Mutations in a helical minibinder directed at PrrA

The target is the transcriptional regulatory protein PrrA from Limnohabitans sp. 103DPR2, and the sequence used here may represent a single domain of it.

Target sequence: MGLQLISLPIKMSKPFRISILTNDLARTDLELSHLREQGYIVETYQAVGNLQLAQPLPDLFIIDTTSLDQFNLVTQIRHLSPHVGVLVTIPLTNQEGRVQAFLAGADNYLVRPYEVEELLAIVGSLKRRLGWVN

Starting sequence of the 84-residue minibinder: GEAALRRLVRRARRDFNRLMGEDPTVDDLRDLALDLRDEFDELEAENAGNPELRKKIRKAKKRRIELHLKGISEVKARAKARRQ

Co-folded model of the target and the binder:
Amino acid sequence: MGLQLISLPIKMSKPFRISILTNDLARTDLELSHLREQGYIVETYQAVGNLQLAQPLPDLFIIDTTSLDQFNLVTQIRHLSPHVGVLVTIPLTNQEGRVQAFLAGADNYLVRPYEVEELLAIVGSLKRRLGWVN
Amino acid sequence: GEAALRRLVRRARRDFNRLMGEDPTVDDLRDLALDLRDEFDELEAENAGNPELRKKIRKAKKRRIELHLKGISEVKARAKARRQ
């Protein structure tokens, strides 16, 4: 008797999990919808000072804050895992933000304001760099 | 030590210049910058007992990352010009 009679599932690929850390939950509503449309599992958290994460870790963090502590969050994430993806959004007014993001451990950045299509393209690129295979 | 830092910086410069001459993508430059960041971090960890050298390593890392970001801007400009 073979396994072909067992209606196992269809959940053969693991979903790609994204955690968005933000200081403005309303700002992320549209991005959340578009990311979910791509098939990602997306959870959004209010960013408050120190990073408090329940396990398991996501595959990618998106750091969407406007405060100086955003790079501190990147550093904290890197201490938790050298392998998790980290994307930081950076206000256009922070001219050193790109360098700061990379030095803190981010894998890429988005300069605000950005188009949703740019977000989706960068997430896809990071998913490929992480070696994610469906 | 300091000799390892000088070797890393020389290689980093050569690799960046070669890549810029090979019509790179933004992703190519980002990946090179990330790999280089890891190499600087590793060198810094290897020199835990030498705070002055660690400071030099961090400064060199920052300078190299700045140059890669300028390279990315240049690659984007080349791509835009080709669409014209």

The site on the target includes a helical stretch bearing R98 and the hydrophobic V99, F102 and L103, followed by a loop (G105, A106, D107) and a strand (N108, Y109). The polar helical residues R78, E118, S125, R128 and R129 complete it. The binder faces this surface with its second and third helices. All structures and binding effects described here are predicted by computation, and none has been measured.

Each mutant is made from the best design so far, called the reference, and compared with it. Mutations always refer to binder residues, and their contact partners belong to the target.

The first mutant is R37->H/K62->L. In the starting design, R37 on helix 2 hydrogen-bonds to the target backbone at F102 and A106 and lies against G105, while K62 on helix 3 touches target L103. Judged against the reference, the mutant's predicted hold on the target is far looser. No reliable bound arrangement emerges. Histidine may be too short to reach the backbone groups that arginine engages, although its effect cannot be separated from that of L62.

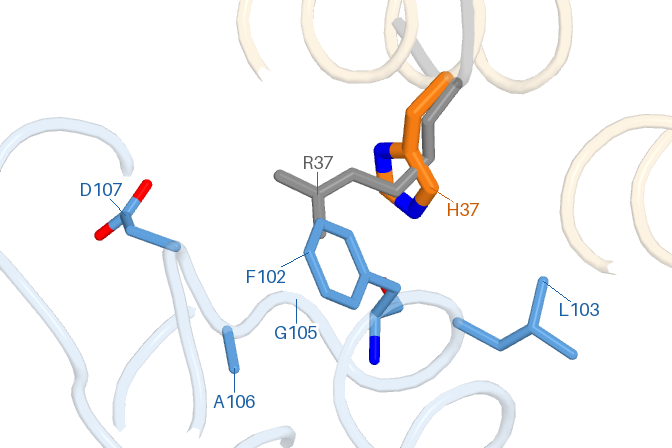
R37->H, overlaid on the reference pose near target F102, G105 and A106, with the old side chain in gray, the new one in orange and target residues in blue. Here and below, any dashes link polar atoms that lie close in one sampled model; the description keeps to bonds found in a majority of the models.

In D31->Q/L34->I/L69->I, the original D31 forms a salt bridge with target R129. L34 on helix 2 rests on target F102, D107 and R129, and L69 on helix 3 on R98, V99 and Y109. Predicted affinity decreases. The mutant cannot be placed on the target with confidence. Loss of the negative charge may contribute, as may the different shape of isoleucine, which branches close to the backbone.

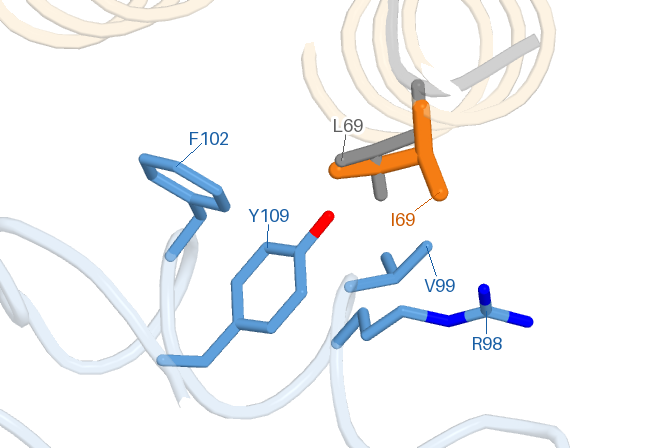
L69->I beside target R98, V99, F102 and Y109.

L34->V/R37->L/L69->I alters the same two leucines, which contact target F102 and V99 respectively, along with the arginine that bonds to the target backbone. The modelled grip loosens greatly. The binding geometry is again uncertain, but a leucine side chain cannot donate the hydrogen bonds of R37, which is one plausible cause.

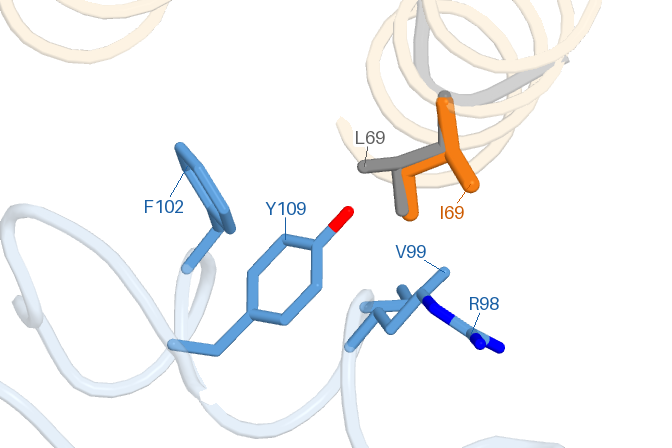
L69->I, overlaid on the reference pose, with target R98, V99, F102 and Y109.

D23->G/R30->M pairs a loop position that has no lasting target contact with an interface position on helix 2. R30 lies against target F102 and N108 and hydrogen-bonds to S125, but sits near the similarly charged R129. Relative to the reference, the predicted hold is firmer. M30 keeps the F102 and N108 contacts, and G23 stays clear of the target. Methionine probably preserves the packing while removing charge repulsion, though an indirect effect of the glycine is possible. Both mutations are carried forward.

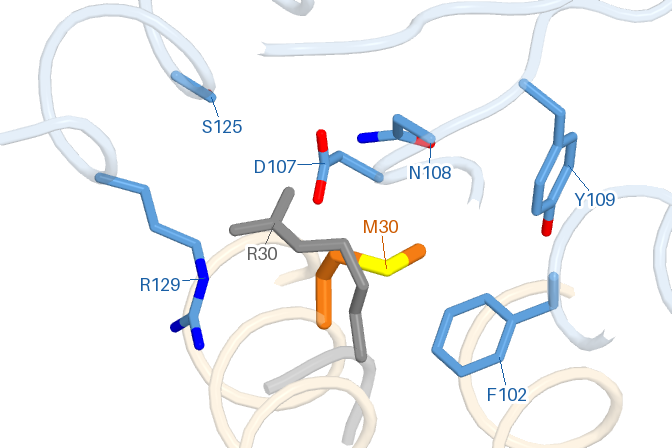
R30->M among target F102, N108, S125 and R129.

M30->F/L34->F changes two helix 2 residues that share target F102, with M30 also touching N108 and L34 touching D107 and R129. Computed affinity decreases sharply. Both phenylalanines retain those partners, and F30 adds target Y109, so the contacts alone do not explain the loss. Two rigid rings one helical turn apart may crowd the space around F102.

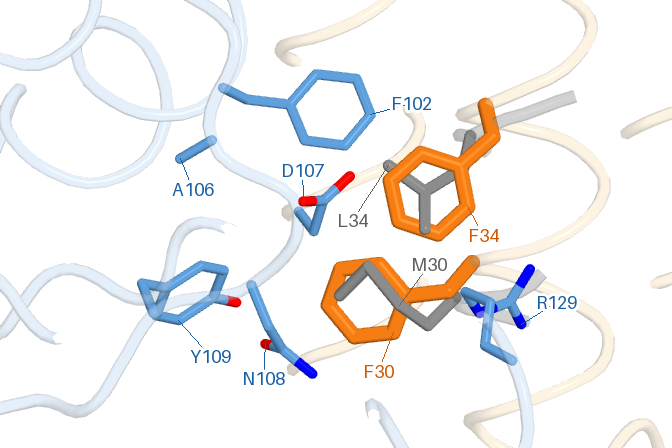
L34->F and M30->F with target F102, D107, N108, Y109 and R129.

D27->E/L34->V/K62->Y replaces an aspartate hydrogen-bonded to target S125, the leucine spanning F102, D107 and R129, and a lysine that now lies across V99 and L103. The predicted grip loosens markedly. E27 trades the S125 bond for a salt bridge with target R128, V34 reaches only F102, and Y62 keeps the lysine's partners. The shorter valine likely leaves a gap, and the new salt bridge does not rescue the combination.

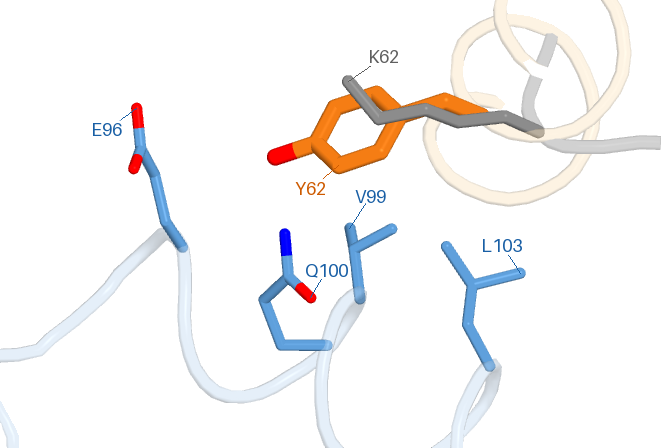
K62->Y near target E96, V99, Q100 and L103.

I65->M/L69->I is confined to helix 3, where I65 contacts target F102 and L69 contacts R98, V99, F102 and Y109. Compared with the reference, the modelled hold is looser. M65 makes no persistent contact, and I69 no longer reaches target Y109. Both replacements are hydrophobic, which suggests that side-chain shape also matters on this patch.

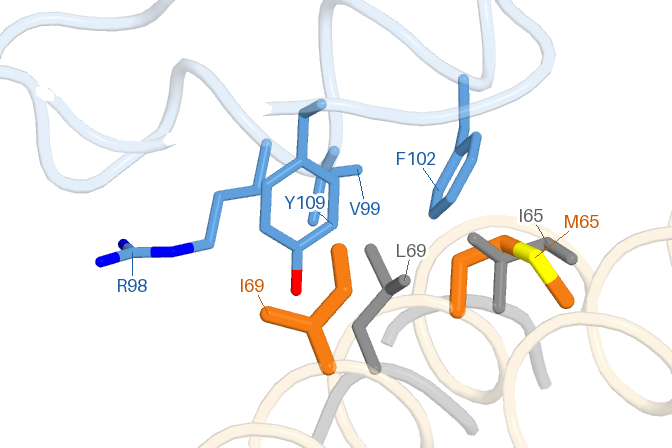
L69->I and I65->M facing target R98, V99, F102 and Y109.

K62->A/L69->M changes the lysine over target V99 and L103 and the leucine that meets R98, V99, F102 and Y109. Expected affinity falls steeply. A62 only grazes L103, and M69 keeps every partner except V99. Both positions thus withdraw from target V99, and poorer burial of this hydrophobic surface is a likely cause.

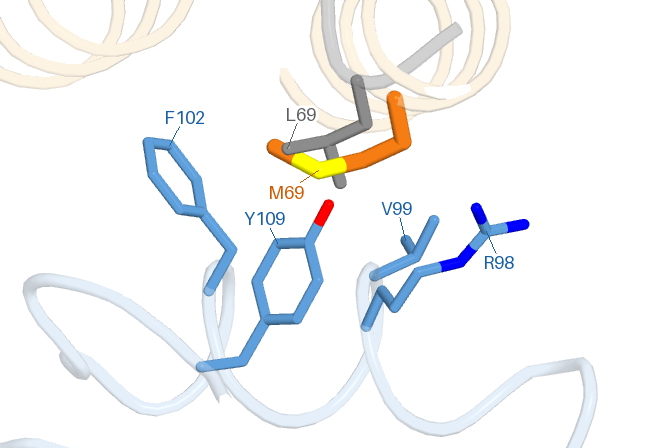
L69->M with target R98, V99, F102 and Y109.

D27->K/L34->H/K62->F revisits the hydrogen bond to target S125, the leucine against F102, D107 and R129, and the lysine against V99 and L103. The computed grip loosens. K27 has no stable partner, whereas H34 and F62 keep the earlier contacts and H34 adds a hydrogen bond to the target D107 backbone. Elsewhere, binder I65 gains target L103, but R37 loses G105 and L69 loses F102. The missing S125 bond and a positive charge near the target's arginines may outweigh the gains.

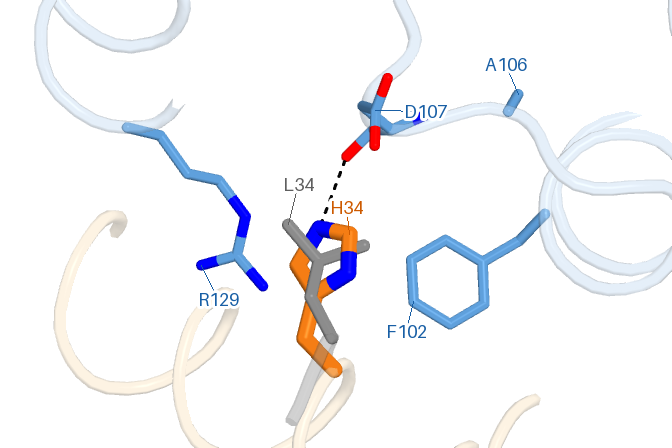
L34->H beside target F102, A106, D107 and R129.

In D27->N/M30->R/K76->L, the outgoing D27 bonds to target S125, M30 contacts F102 and N108, and K76 on helix 3 forms a salt bridge with E118. Against the reference, the predicted hold is much looser. There is no dependable model of this complex. The mutations remove the charge that pairs with E118 and make helix 2 more positive opposite target R128 and R129, either of which could be costly.

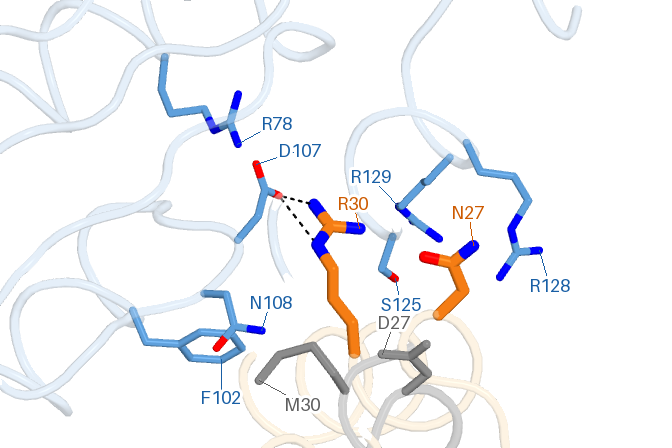
M30->R and D27->N with target F102, N108, S125, R128 and R129.

A33->L/L34->N/K80->R changes a helix 2 alanine touching target F102, its neighbor on F102, D107 and R129, and a helix 3 lysine without a regular partner. Predicted affinity increases. L33 lies against F102, while N34 leaves that ring, stays on D107 and R129, and hydrogen-bonds to the D107 backbone. R80 remains unengaged. Binder I65 gains target V99 and L103, and R37 loses its packing against F102. The larger residue at 33 may cover F102 better, but no mutation is isolated here. All three enter the reference.

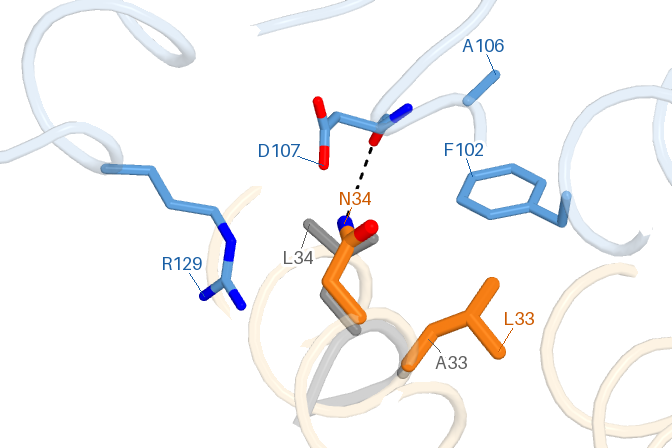
L34->N and A33->L near target F102, A106, D107 and R129.

In A12->Y/E44->D/S73->D, only S73 on helix 3 has a consistent partner beforehand, a hydrogen bond to target R98. The modelled grip neither tightens nor loosens appreciably, and the reference is retained. D73 forms a salt bridge with R98, while Y12 on helix 1 and D44 on helix 2 stay off the target. Binder R37 loses its bond to the target F102 backbone, which may offset any benefit of the charge pair.

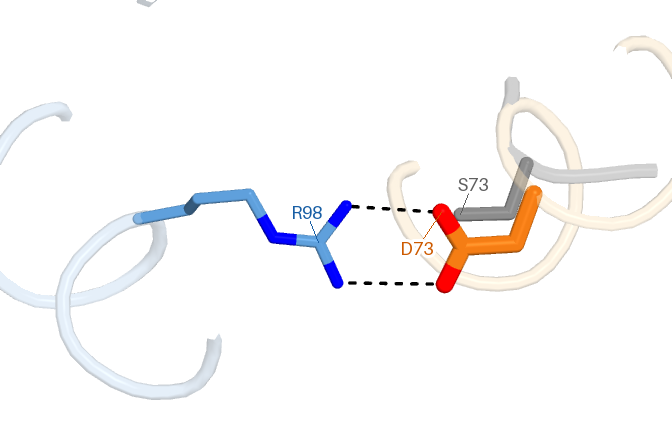
S73->D opposite target R98.

N34->L/A60->Q/S73->D replaces the asparagine bonded to the target D107 backbone, a helix 3 alanine with no sustained contact, and the serine bonded to R98. Judged against the reference, the computed hold is firmer. L34 gives up the backbone bond and regains target F102, D73 pairs with R98, and Q60 finds no partner. Binder E66 also ceases to sit close to the similarly charged target E96. Since the preceding mutant carries D73 without a net gain, having leucines at both 33 and 34 against F102 is a plausible explanation. This mutant becomes the reference.

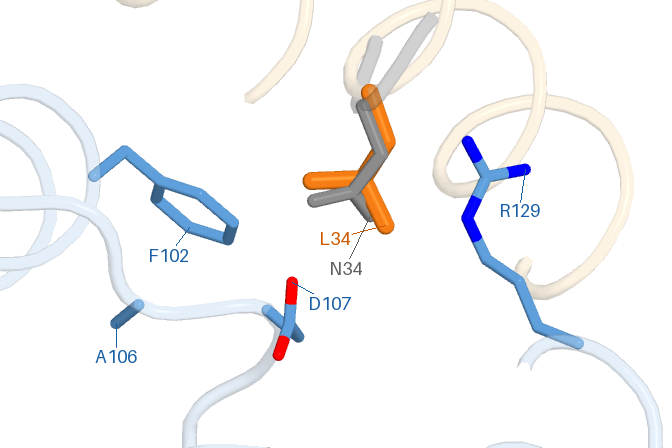
N34->L with target F102, A106, D107 and R129.

D27->I/L33->R replaces the aspartate bonded to target S125 and a leucine on F102. Predicted affinity decreases greatly. I27 rests against target I122 and S125 without the hydrogen bond, and R33 touches F102 while bonding to the backbone of A106 and D107. However, binder M30 and L34 both lose F102, and D31 loses a salt bridge with target R128. The new polar contacts appear to come at the expense of the hydrophobic cluster.

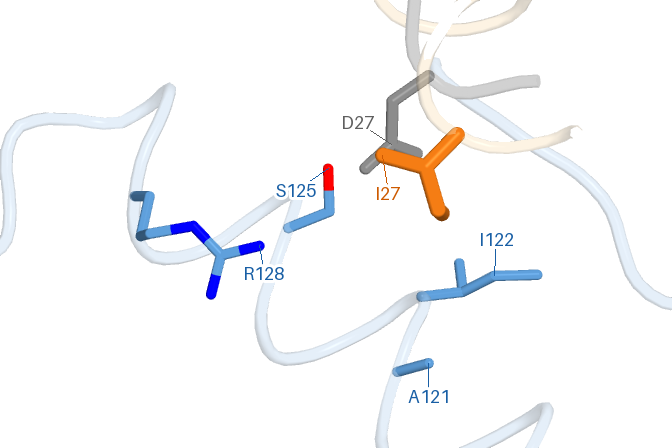
D27->I near target A121, I122, S125 and R128.

In E66->R/L69->V, both original helix 3 residues touch target V99, and L69 also meets R98, F102 and Y109. The expected grip loosens sharply. R66 keeps V99 and forms a salt bridge with target E96, and binder D73 gains a hydrogen bond to Y109. Meanwhile, binder V69 and K62 lose V99, and M30 loses a contact with Y109. The added polar interactions seemingly cannot compensate for thinner packing.

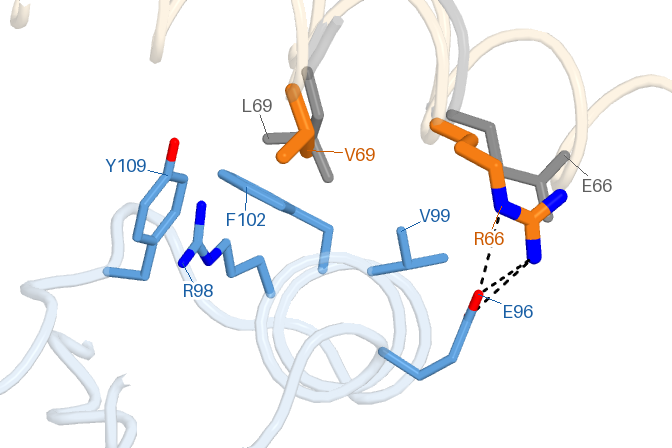
L69->V and E66->R with target E96, R98, V99, F102 and Y109.

M30->S/L69->Y changes two residues that both contact target F102 and Y109, with M30 also on N108 and L69 on R98 and V99. Relative to the reference, the modelled hold is looser. S30 merely brushes N108, whereas Y69 keeps all the leucine's partners. Binder R37 and K61 gain contacts with target F102 and L103, respectively. Loss of the methionine's nonpolar surface is the most evident candidate cause, though the bulkier tyrosine may contribute.

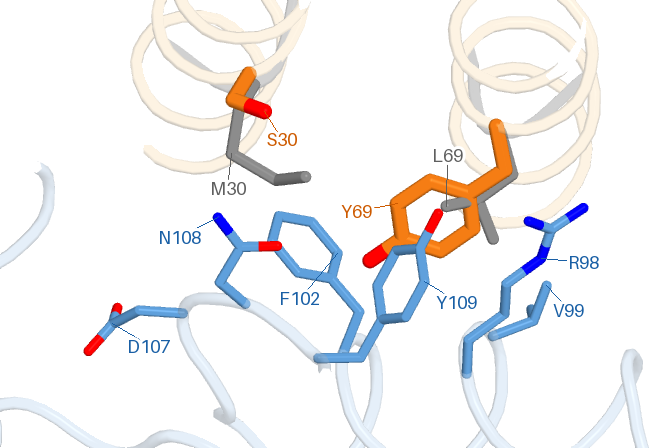
L69->Y and M30->S with target R98, V99, F102, N108 and Y109.

D27->V/L69->F replaces the hydrogen-bond partner of target S125 and the leucine against R98, V99, F102 and Y109. Computed affinity drops by a wide margin. V27 scarcely reaches S125, while F69 retains the leucine's contacts. Binder M30 loses target Y109, and D31 loses its salt bridge with R128. Weaker polar anchoring of helix 2, perhaps combined with crowding by the ring, could account for the result.

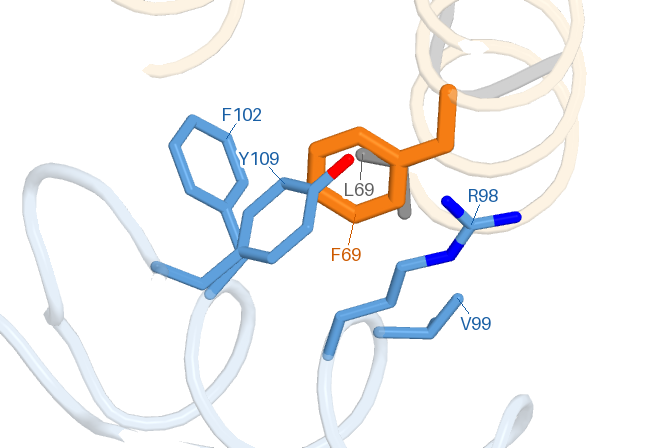
L69->F beside target R98, V99, F102 and Y109.

The best design overall is the reference established by N34->L/A60->Q/S73->D. It differs from the start by D23->G/R30->M/A33->L/A60->Q/S73->D/K80->R, with position 34 back at leucine. It is predicted to bind far better than the starting design, and its interface is modelled with confidence.

Final sequence: GEAALRRLVRRARRDFNRLMGEGPTVDDLMDLLLDLRDEFDELEAENAGNPELRKKIRKQKKRRIELHLKGIDEVKARARARRQ

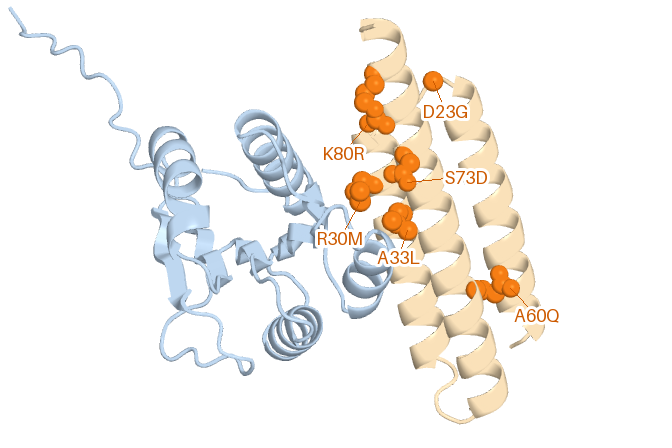
The whole final complex, with the target in pale blue, the binder in pale orange and the side chains that differ from the start as orange spheres.

The predictions favor a binder that surrounds target F102 and covers V99, L103 and Y109 with medium-sized nonpolar side chains: M30, L33 and L34 on helix 2, and I65 and L69 on helix 3. Binder K62 and E66 add to this packing, probably through their carbon chains. Asparagine is tolerated at 34, whereas every mutant that replaces L69 or K62 is predicted to bind more weakly.

Around this core, the predictions favor acidic residues facing the target's polar and basic groups. Binder D27 bonds to target S125, D31 pairs with R128 and R129, D35 with R129, and D73 with R98. Position 37 suits a long hydrogen-bond donor: R37 reaches the target backbone at F102 and A106 and pairs with D107, despite lying near target R78.

The changes to avoid are positive charge at binder positions 27, 30 or 33, loss of D27 or R37, aromatic rings at 30, 34, 62 or 69, valine or isoleucine at 34 or 69, and very small residues at 30 or 62. New salt bridges or hydrogen bonds generally do not improve predicted binding when hydrophobic packing is lost overall. Because every mutant carries several mutations, these preferences are inferred from combinations rather than established for single residues.